Q: The target is a macro domain-containing protein: MSRIRIEKISITDAGTDCIVNAANSELVGGSGVCGAIFNAAGWDQLQKACDAIGHCDTGSAVITPAFKLNAKYIIHAVGPVWHGGHRHEPQLLYSCYQASLKLAEENGCHSIAFPLISAGIYGYPKDQAWRKALQACNDYLEKHPDSDLDIVFAVLDPVILQMGKDELQKQMK

The starting nanobody is: QVQLQESGGGLVQAGGSLRLSCAASGSISSLDFMTWYRQAPGKQREWVATMFSGGLLYYASSVEGRFTLSRDNAKNTVYLQMNSLKPEDTAVYYCNLLLPEGGYWGQGTQVTVSS

Predicted complex (target, then binder):
Amino acid sequence: MSRIRIEKISITDAGTDCIVNAANSELVGGSGVCGAIFNAAGWDQLQKACDAIGHCDTGSAVITPAFKLNAKYIIHAVGPVWHGGHRHEPQLLYSCYQASLKLAEENGCHSIAFPLISAGIYGYPKDQAWRKALQACNDYLEKHPDSDLDIVFAVLDPVILQMGKDELQKQMK
Amino acid sequence: QVQLQESGGGLVQAGGSLRLSCAASGSISSLDFMTWYRQAPGKQREWVATMFSGGLLYYASSVEGRFTLSRDNAKNTVYLQMNSLKPEDTAVYYCNLLLPEGGYWGQGTQVTVSS
């Protein structure tokens, strides 16, 4: 039974303790998943919370209240923009997943929902993004065997969803 | 390490008032956010109000104009003044303190508003 699930749901409906935003480093509300999260949480209050933090480096994550969003917290994870894979993008993508998982655990979360970070407008190839995302999550759970954290990937696009399910199936033992 | 204790809940008639307290004990380096949530039986947890470190206040639309946040820094305590209470305000109220080093939750205080 995998502690990692991939579900066809909007991330704003995941119902997990933490919801991960695919954030930019300036922590400004945007489009796509980021826009959906800001709208659901309340744009003004979430933006003000992000402004109070100010900045988050690529490969890192920060945490805010969830406001109107049905979660305890929003974790804002900053993945890399894809420039061909030779500017440390795989390491940065891995790092932002690890930072997010650590923040969720440290803040008493028992479940976390991710988008496929960097695979939208940031251009990270989706198959490689899935492999790195699942690698980061599996590595975290292996290194923290006492963790009770449940991990959900919330994906609406049916092609991206199936790619992820196929990759997860390959990694099941 | 911080511990939070909510108090001030109870039974009140509709239209009445209560003041909830969220008292923090232990070392507090700085406050990023202090948030009140509530949860009624069988319902999802609902955001009520947040106080930012700089004093900026936000309220859920369902409580705006009726609920007021304030704080007493000398006592490390945030207050939620609840006026014009309605039966739909019945819930367990939780405070959450989000600091740079992590978040803390209280155990909750019951508010019951009878019609």

A: Every structure and every verdict on binding here comes from computation rather than measurement.

Q: Numbering sequentially along each chain, the first design replaces two binder residues: Tyr58Glu in CDR2 and Leu98Phe in CDR3. What happens?

A: The predicted effect is strongly negative. Tyr58 hydrogen-bonds to target Asp44 and lies against Gln45 and Lys48, while binder Leu98 nestles among target Ile63, Thr64, Pro65 and Tyr73. The variant cannot be placed reliably. Glutamate may repel Asp44 and phenylalanine may crowd its site, but their contributions cannot be separated.

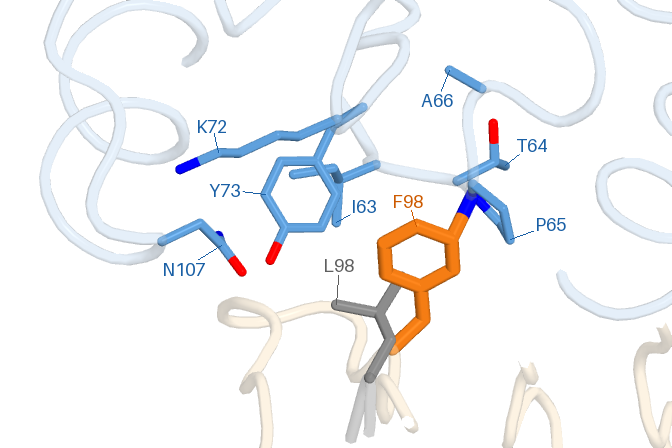
Leu98Phe, with the old side chain gray, the new one orange, and target residues including Ile63, Pro65 and Tyr73 blue. Each close-up shows one of several predicted models, with close polar atoms joined by dashes; the discussion ignores those that don't recur across predictions.

Q: What about Leu98Ile alone, on the starting design?

A: Its predicted effect is strongly negative too. Leucine's fit against target Ile63, Thr64, Pro65 and Tyr73 gives way to an uncertain binding position. Isoleucine is equally large and similarly hydrophobic but branches nearer the backbone, which suggests that shape matters here.

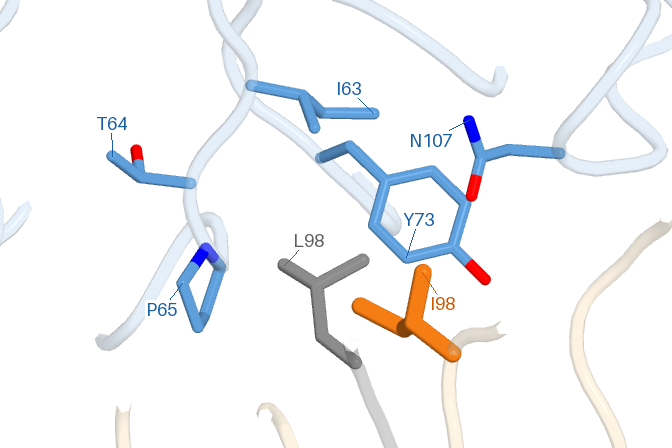
Leu98Ile beside target Ile63, Thr64, Pro65 and Tyr73.

Q: And Leu56Trp in CDR2 together with Leu98Ile?

A: The pair has a large negative predicted effect against the start. Leu56 normally rests on target Lys48, and no dependable structure shows where tryptophan goes. Since Leu98Ile is damaging alone, this says little about position 56.

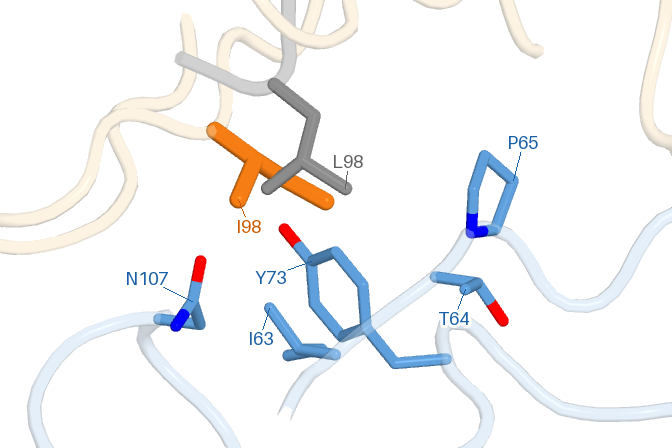
Leu98Ile from this pair, near target Ile63, Pro65 and Tyr73.

Q: How do Phe33Leu in CDR1 and Gly102Asp in CDR3 fare?

A: The prediction is sharply negative, with no settled arrangement. Phe33 covers target Ala49 and Pro65, whereas binder Gly102 only grazes target Asn107. Leucine might cover that nonpolar patch less fully, or aspartate might bring an unwelcome charge near target Glu106.

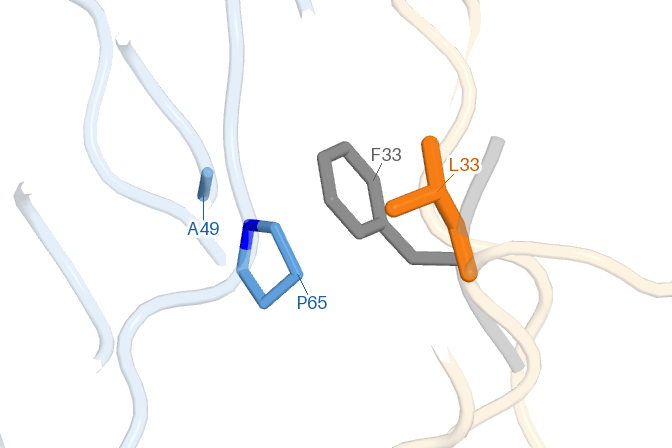
Phe33Leu overlaid on the earlier pose, with target Ala49 and Pro65.

Q: What comes of Phe52Leu and Tyr58Ile, both in CDR2?

A: A strongly negative predicted effect. Phe52 sits against target Lys48, Ala49 and Phe67, and binder Tyr58 meets the target helix at Asp44, Gln45 and Lys48. The new contacts are unresolved, but both rings are gone, and isoleucine's side chain cannot hydrogen-bond to Asp44, which may contribute.

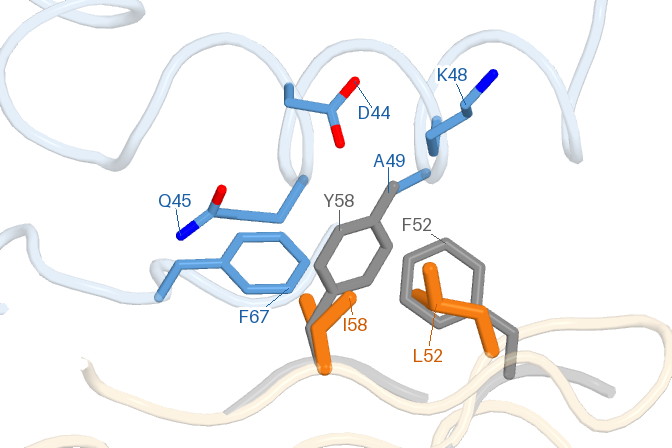
Tyr58Ile and Phe52Leu overlaid on the earlier pose, with target Asp44, Lys48 and Phe67.

Q: Suppose CDR3 takes Leu98Asp and Gly102Phe?

A: The computed effect is heavily negative, and the complex is uncertain. Aspartate would put a charge where leucine meets target Ile63, Pro65 and Tyr73, and burying a charge is usually costly. Phenylalanine also replaces a flexible glycine near target Asn107, so either could be responsible.

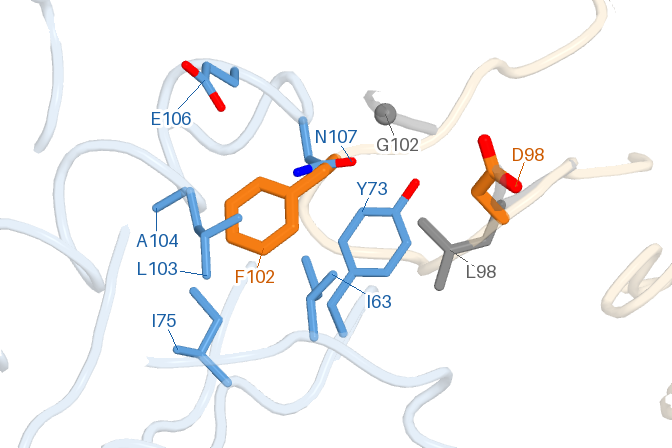
Leu98Asp and Gly102Phe overlaid on the earlier pose, with target Ile63, Tyr73 and Asn107.

Q: What does Ser53Arg in CDR2 do by itself?

A: It has a large negative predicted effect. Ser53 has no consistent target contact, and the variant cannot be positioned with confidence, so the contacts do not explain this result.

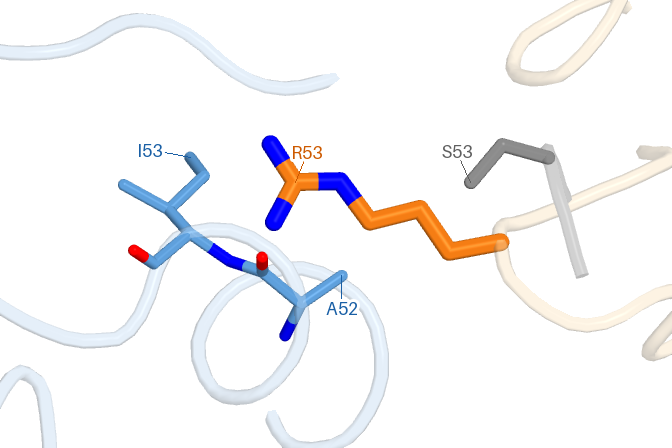
Ser53Arg overlaid on the earlier pose, near target Ala52 and Ile53.

Q: And Phe33Trp with Gly103Leu in CDR3?

A: The predicted effect is again strongly negative. Phe33 lies over target Ala49 and Pro65, and the backbone of binder Gly103 hydrogen-bonds to target Asn107. Tryptophan may be too bulky, or leucine may distort that backbone, though no trustworthy structure settles it.

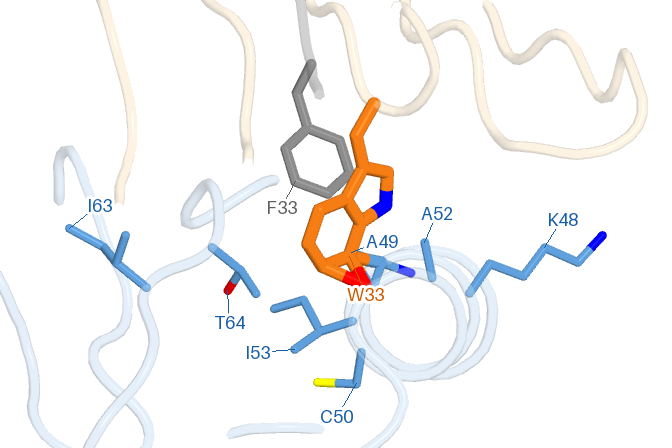
Phe33Trp among target residues including Ala49, Ile53 and Thr64.

Q: How about Thr50Asp and Phe52Tyr in CDR2?

A: Together they are strongly negative in the prediction. Both original residues touch target Phe67, and the variant's placement is unclear. A carboxylate and an added ring hydroxyl plausibly suit that hydrophobic neighbourhood poorly.

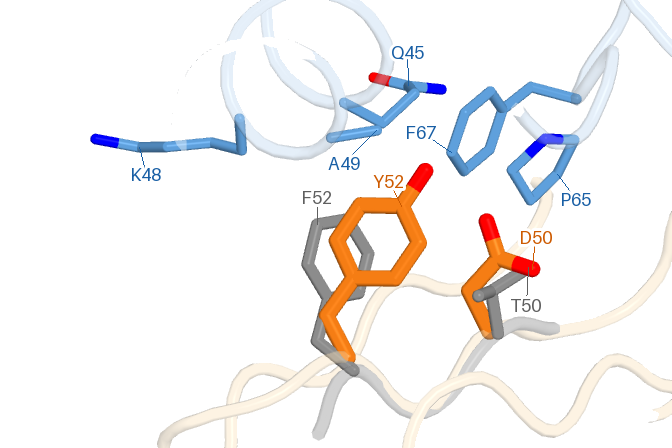
Phe52Tyr and Thr50Asp overlaid on the earlier pose, with target Lys48, Ala49 and Phe67.

Q: What follows from Thr50Val with Tyr58Arg?

A: Another large negative predicted effect, so the start remains the best design so far. The new contacts are unknown. Valine roughly keeps threonine's size beside target Phe67. Arginine could in principle pair with target Asp44, but it sacrifices the tyrosine ring and may be repelled by target Lys48.

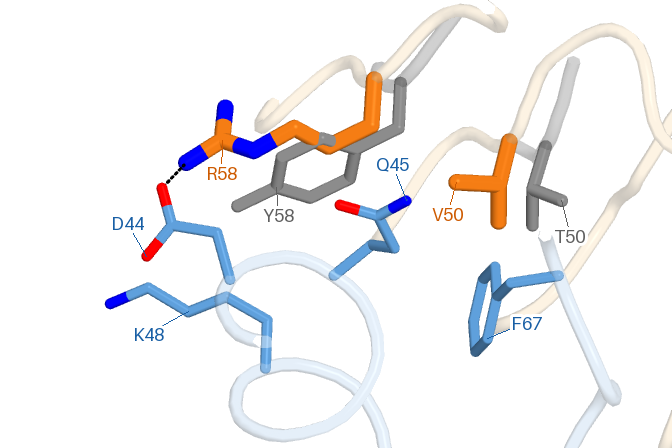
Tyr58Arg and Thr50Val with target Asp44, Gln45, Lys48 and Phe67.

Q: What about Pro100Arg and Gly102Arg in CDR3?

A: The predicted effect is positive, and both carry forward into a new best design so far. Pro100 has no lasting contact, whereas Arg100 brushes target Ile63. Arg102 lightly touches target Glu106 as well as Asn107, which glycine already grazes. Between the arginines, binder Glu101 gains contact with target Leu103 and a backbone hydrogen bond to Asn107. The loop may be settling differently, perhaps helped by positive charge near Glu106, but neither replacement can be credited alone.

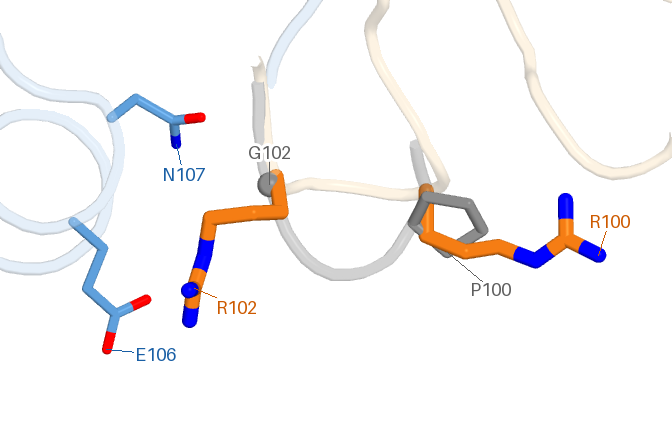
Gly102Arg and Pro100Arg with target Glu106 and Asn107.

Q: On that design, what do Tyr58Asp and Leu98Lys do?

A: Their predicted effect is strongly negative, leaving no reliable complex. Tyr58 bonds to target Asp44, which aspartate would probably repel. Binder Leu98 here touches target Ile63, Thr64 and Tyr73, a largely nonpolar surface unlikely to welcome lysine's charge.

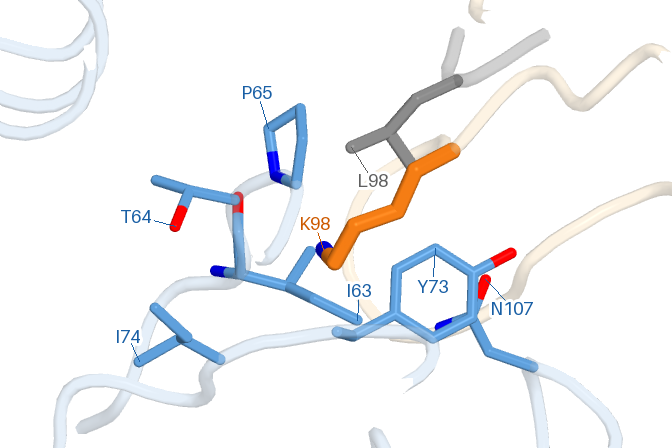
Leu98Lys overlaid on the earlier pose, with target Ile63, Thr64 and Tyr73.

Q: And Phe52Leu with Gly103Arg?

A: Against the best design so far, the computed effect is very negative. Phe52 meets target Lys48, Ala49 and Phe67, and binder Gly103 bonds through its backbone to target Asn107; their successors' contacts are uncertain. The loop may need glycine's small size or flexibility, but Phe52Leu also appears in an earlier losing pair.

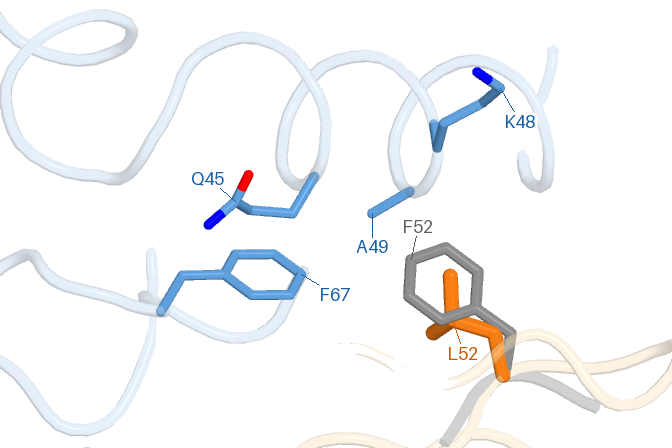
Phe52Leu overlaid on the earlier pose, with target Lys48, Ala49 and Phe67.

Q: How do Arg102Asp and Tyr104Arg in CDR3 compare?

A: They give a large negative predicted effect. Arg102 only skims target Glu106 and Asn107, as binder Tyr104 does target Tyr73, and the variant has no clear binding position. Such light contacts explain little, though aspartate might repel Glu106.

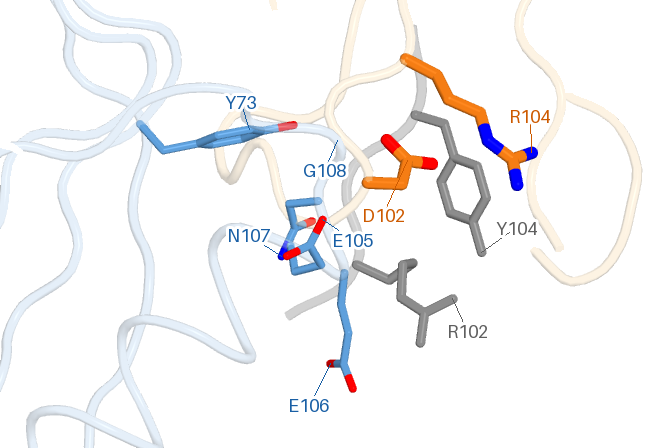
Arg102Asp and Tyr104Arg overlaid on the earlier pose, with target Tyr73, Glu106 and Asn107.

Q: What does Asp32Gln in CDR1 do?

A: Its predicted effect is strongly positive, and it joins the two arginines in the best design so far. Asp32 has no persistent contact, while glutamine just reaches target Ala52 and Ile53. That touch seems too light to explain the gain; removing a charge beside nonpolar residues may matter more.

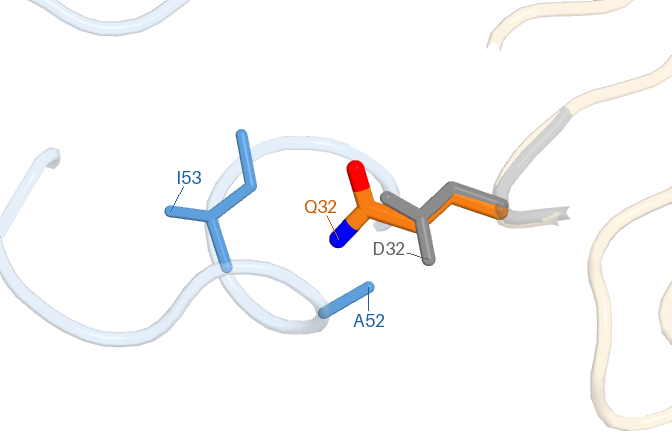
Asp32Gln beside target Ala52 and Ile53.

Q: From there, what about Phe52Ile with Glu101Ser in CDR3?

A: The prediction is positive, and both are kept. Ile52 retains target Lys48 and Ala49 but gives up Phe67. Binder Ser101 loses target Leu103 yet keeps the backbone hydrogen bond to Asn107. Elsewhere, binder Phe33 gains target Ile53 and Thr64, while binder Leu98 loses target Ile63. A smaller residue at 52 may let Phe33 settle closer, and removing glutamate may ease repulsion from target Glu106, but neither replacement is isolated.

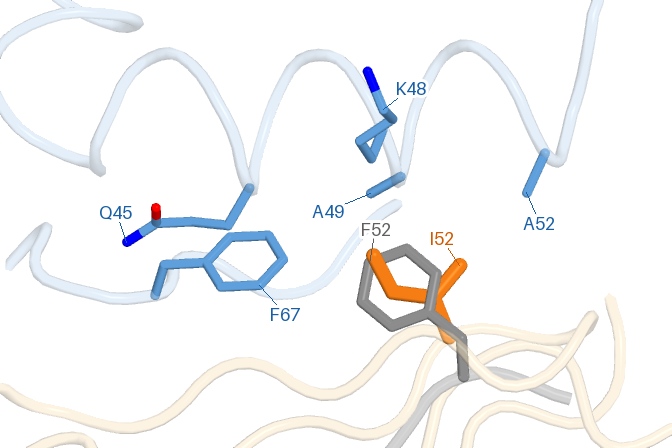
Phe52Ile with target residues including Lys48, Ala49 and Phe67.

Q: And Thr50Ile on that design?

A: The predicted effect is negative, so threonine stays. Thr50 touches target Phe67, and isoleucine keeps that contact while adding Pro65. The extra contact does not account for a loss; the larger side chain may crowd its neighbours, or the hydroxyl may be useful.

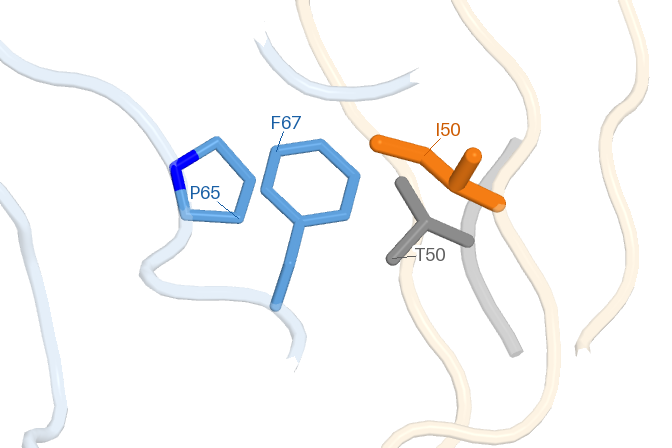
Thr50Ile beside target Pro65 and Phe67.

Q: Which design is best overall?

A: The one carrying Asp32Gln, Phe52Ile, Pro100Arg, Glu101Ser and Gly102Arg. Their combined predicted effect against the start is strongly positive, and the interface is modelled with confidence.

Its sequence is: QVQLQESGGGLVQAGGSLRLSCAASGSISSLQFMTWYRQAPGKQREWVATMISGGLLYYASSVEGRFTLSRDNAKNTVYLQMNSLKPEDTAVYYCNLLLRSRGYWGQGTQVTVSS

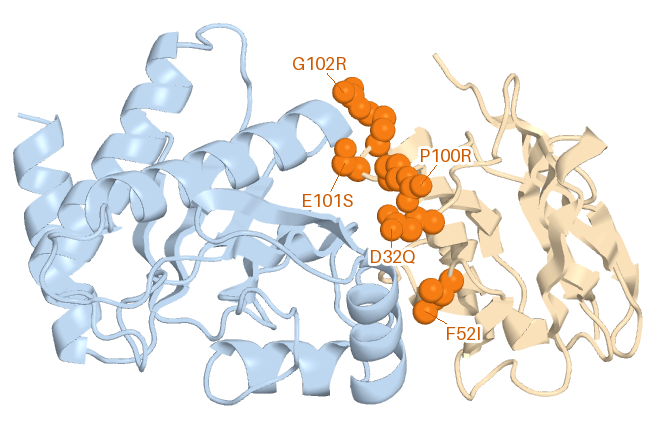
The whole final complex, with the target pale blue, the binder pale orange and the side chains that differ from the start as orange spheres.

Q: What does this target want from a binder?

A: The predictions favor preserving a closely fitted core. That means Phe33 over target Ala49, Ile53, Thr64 and Pro65; binder Tyr58 with its ring on the target helix and a hydrogen bond to Asp44; and binder Leu98 against target Thr64, Pro65 and Tyr73. Of these, only position 98 is changed alone, and even isoleucine fares badly there.

Several unchanged binder residues support that core: Trp47 meets target Phe67 and Lys68, Arg45 meets target Ala71 and Lys72, Leu56 rests on target Lys48, and Asn96 and Trp105 hydrogen-bond to target Tyr73.

Elsewhere in the binder, the predictions favor neutral glutamine at 32, small threonine at 50, and hydrophobic isoleucine at 52 together with serine at 101. They also favor arginines at 100 and 102, in a loop where the backbones of Ser101 and Gly103 bond to target Asn107. They disfavor arginine at 53 and isoleucine at 50. On the less certain evidence of paired replacements, they also argue against charges at 50, 58 or 98, aspartate at 102, resizing Phe33 and adding bulk at 103.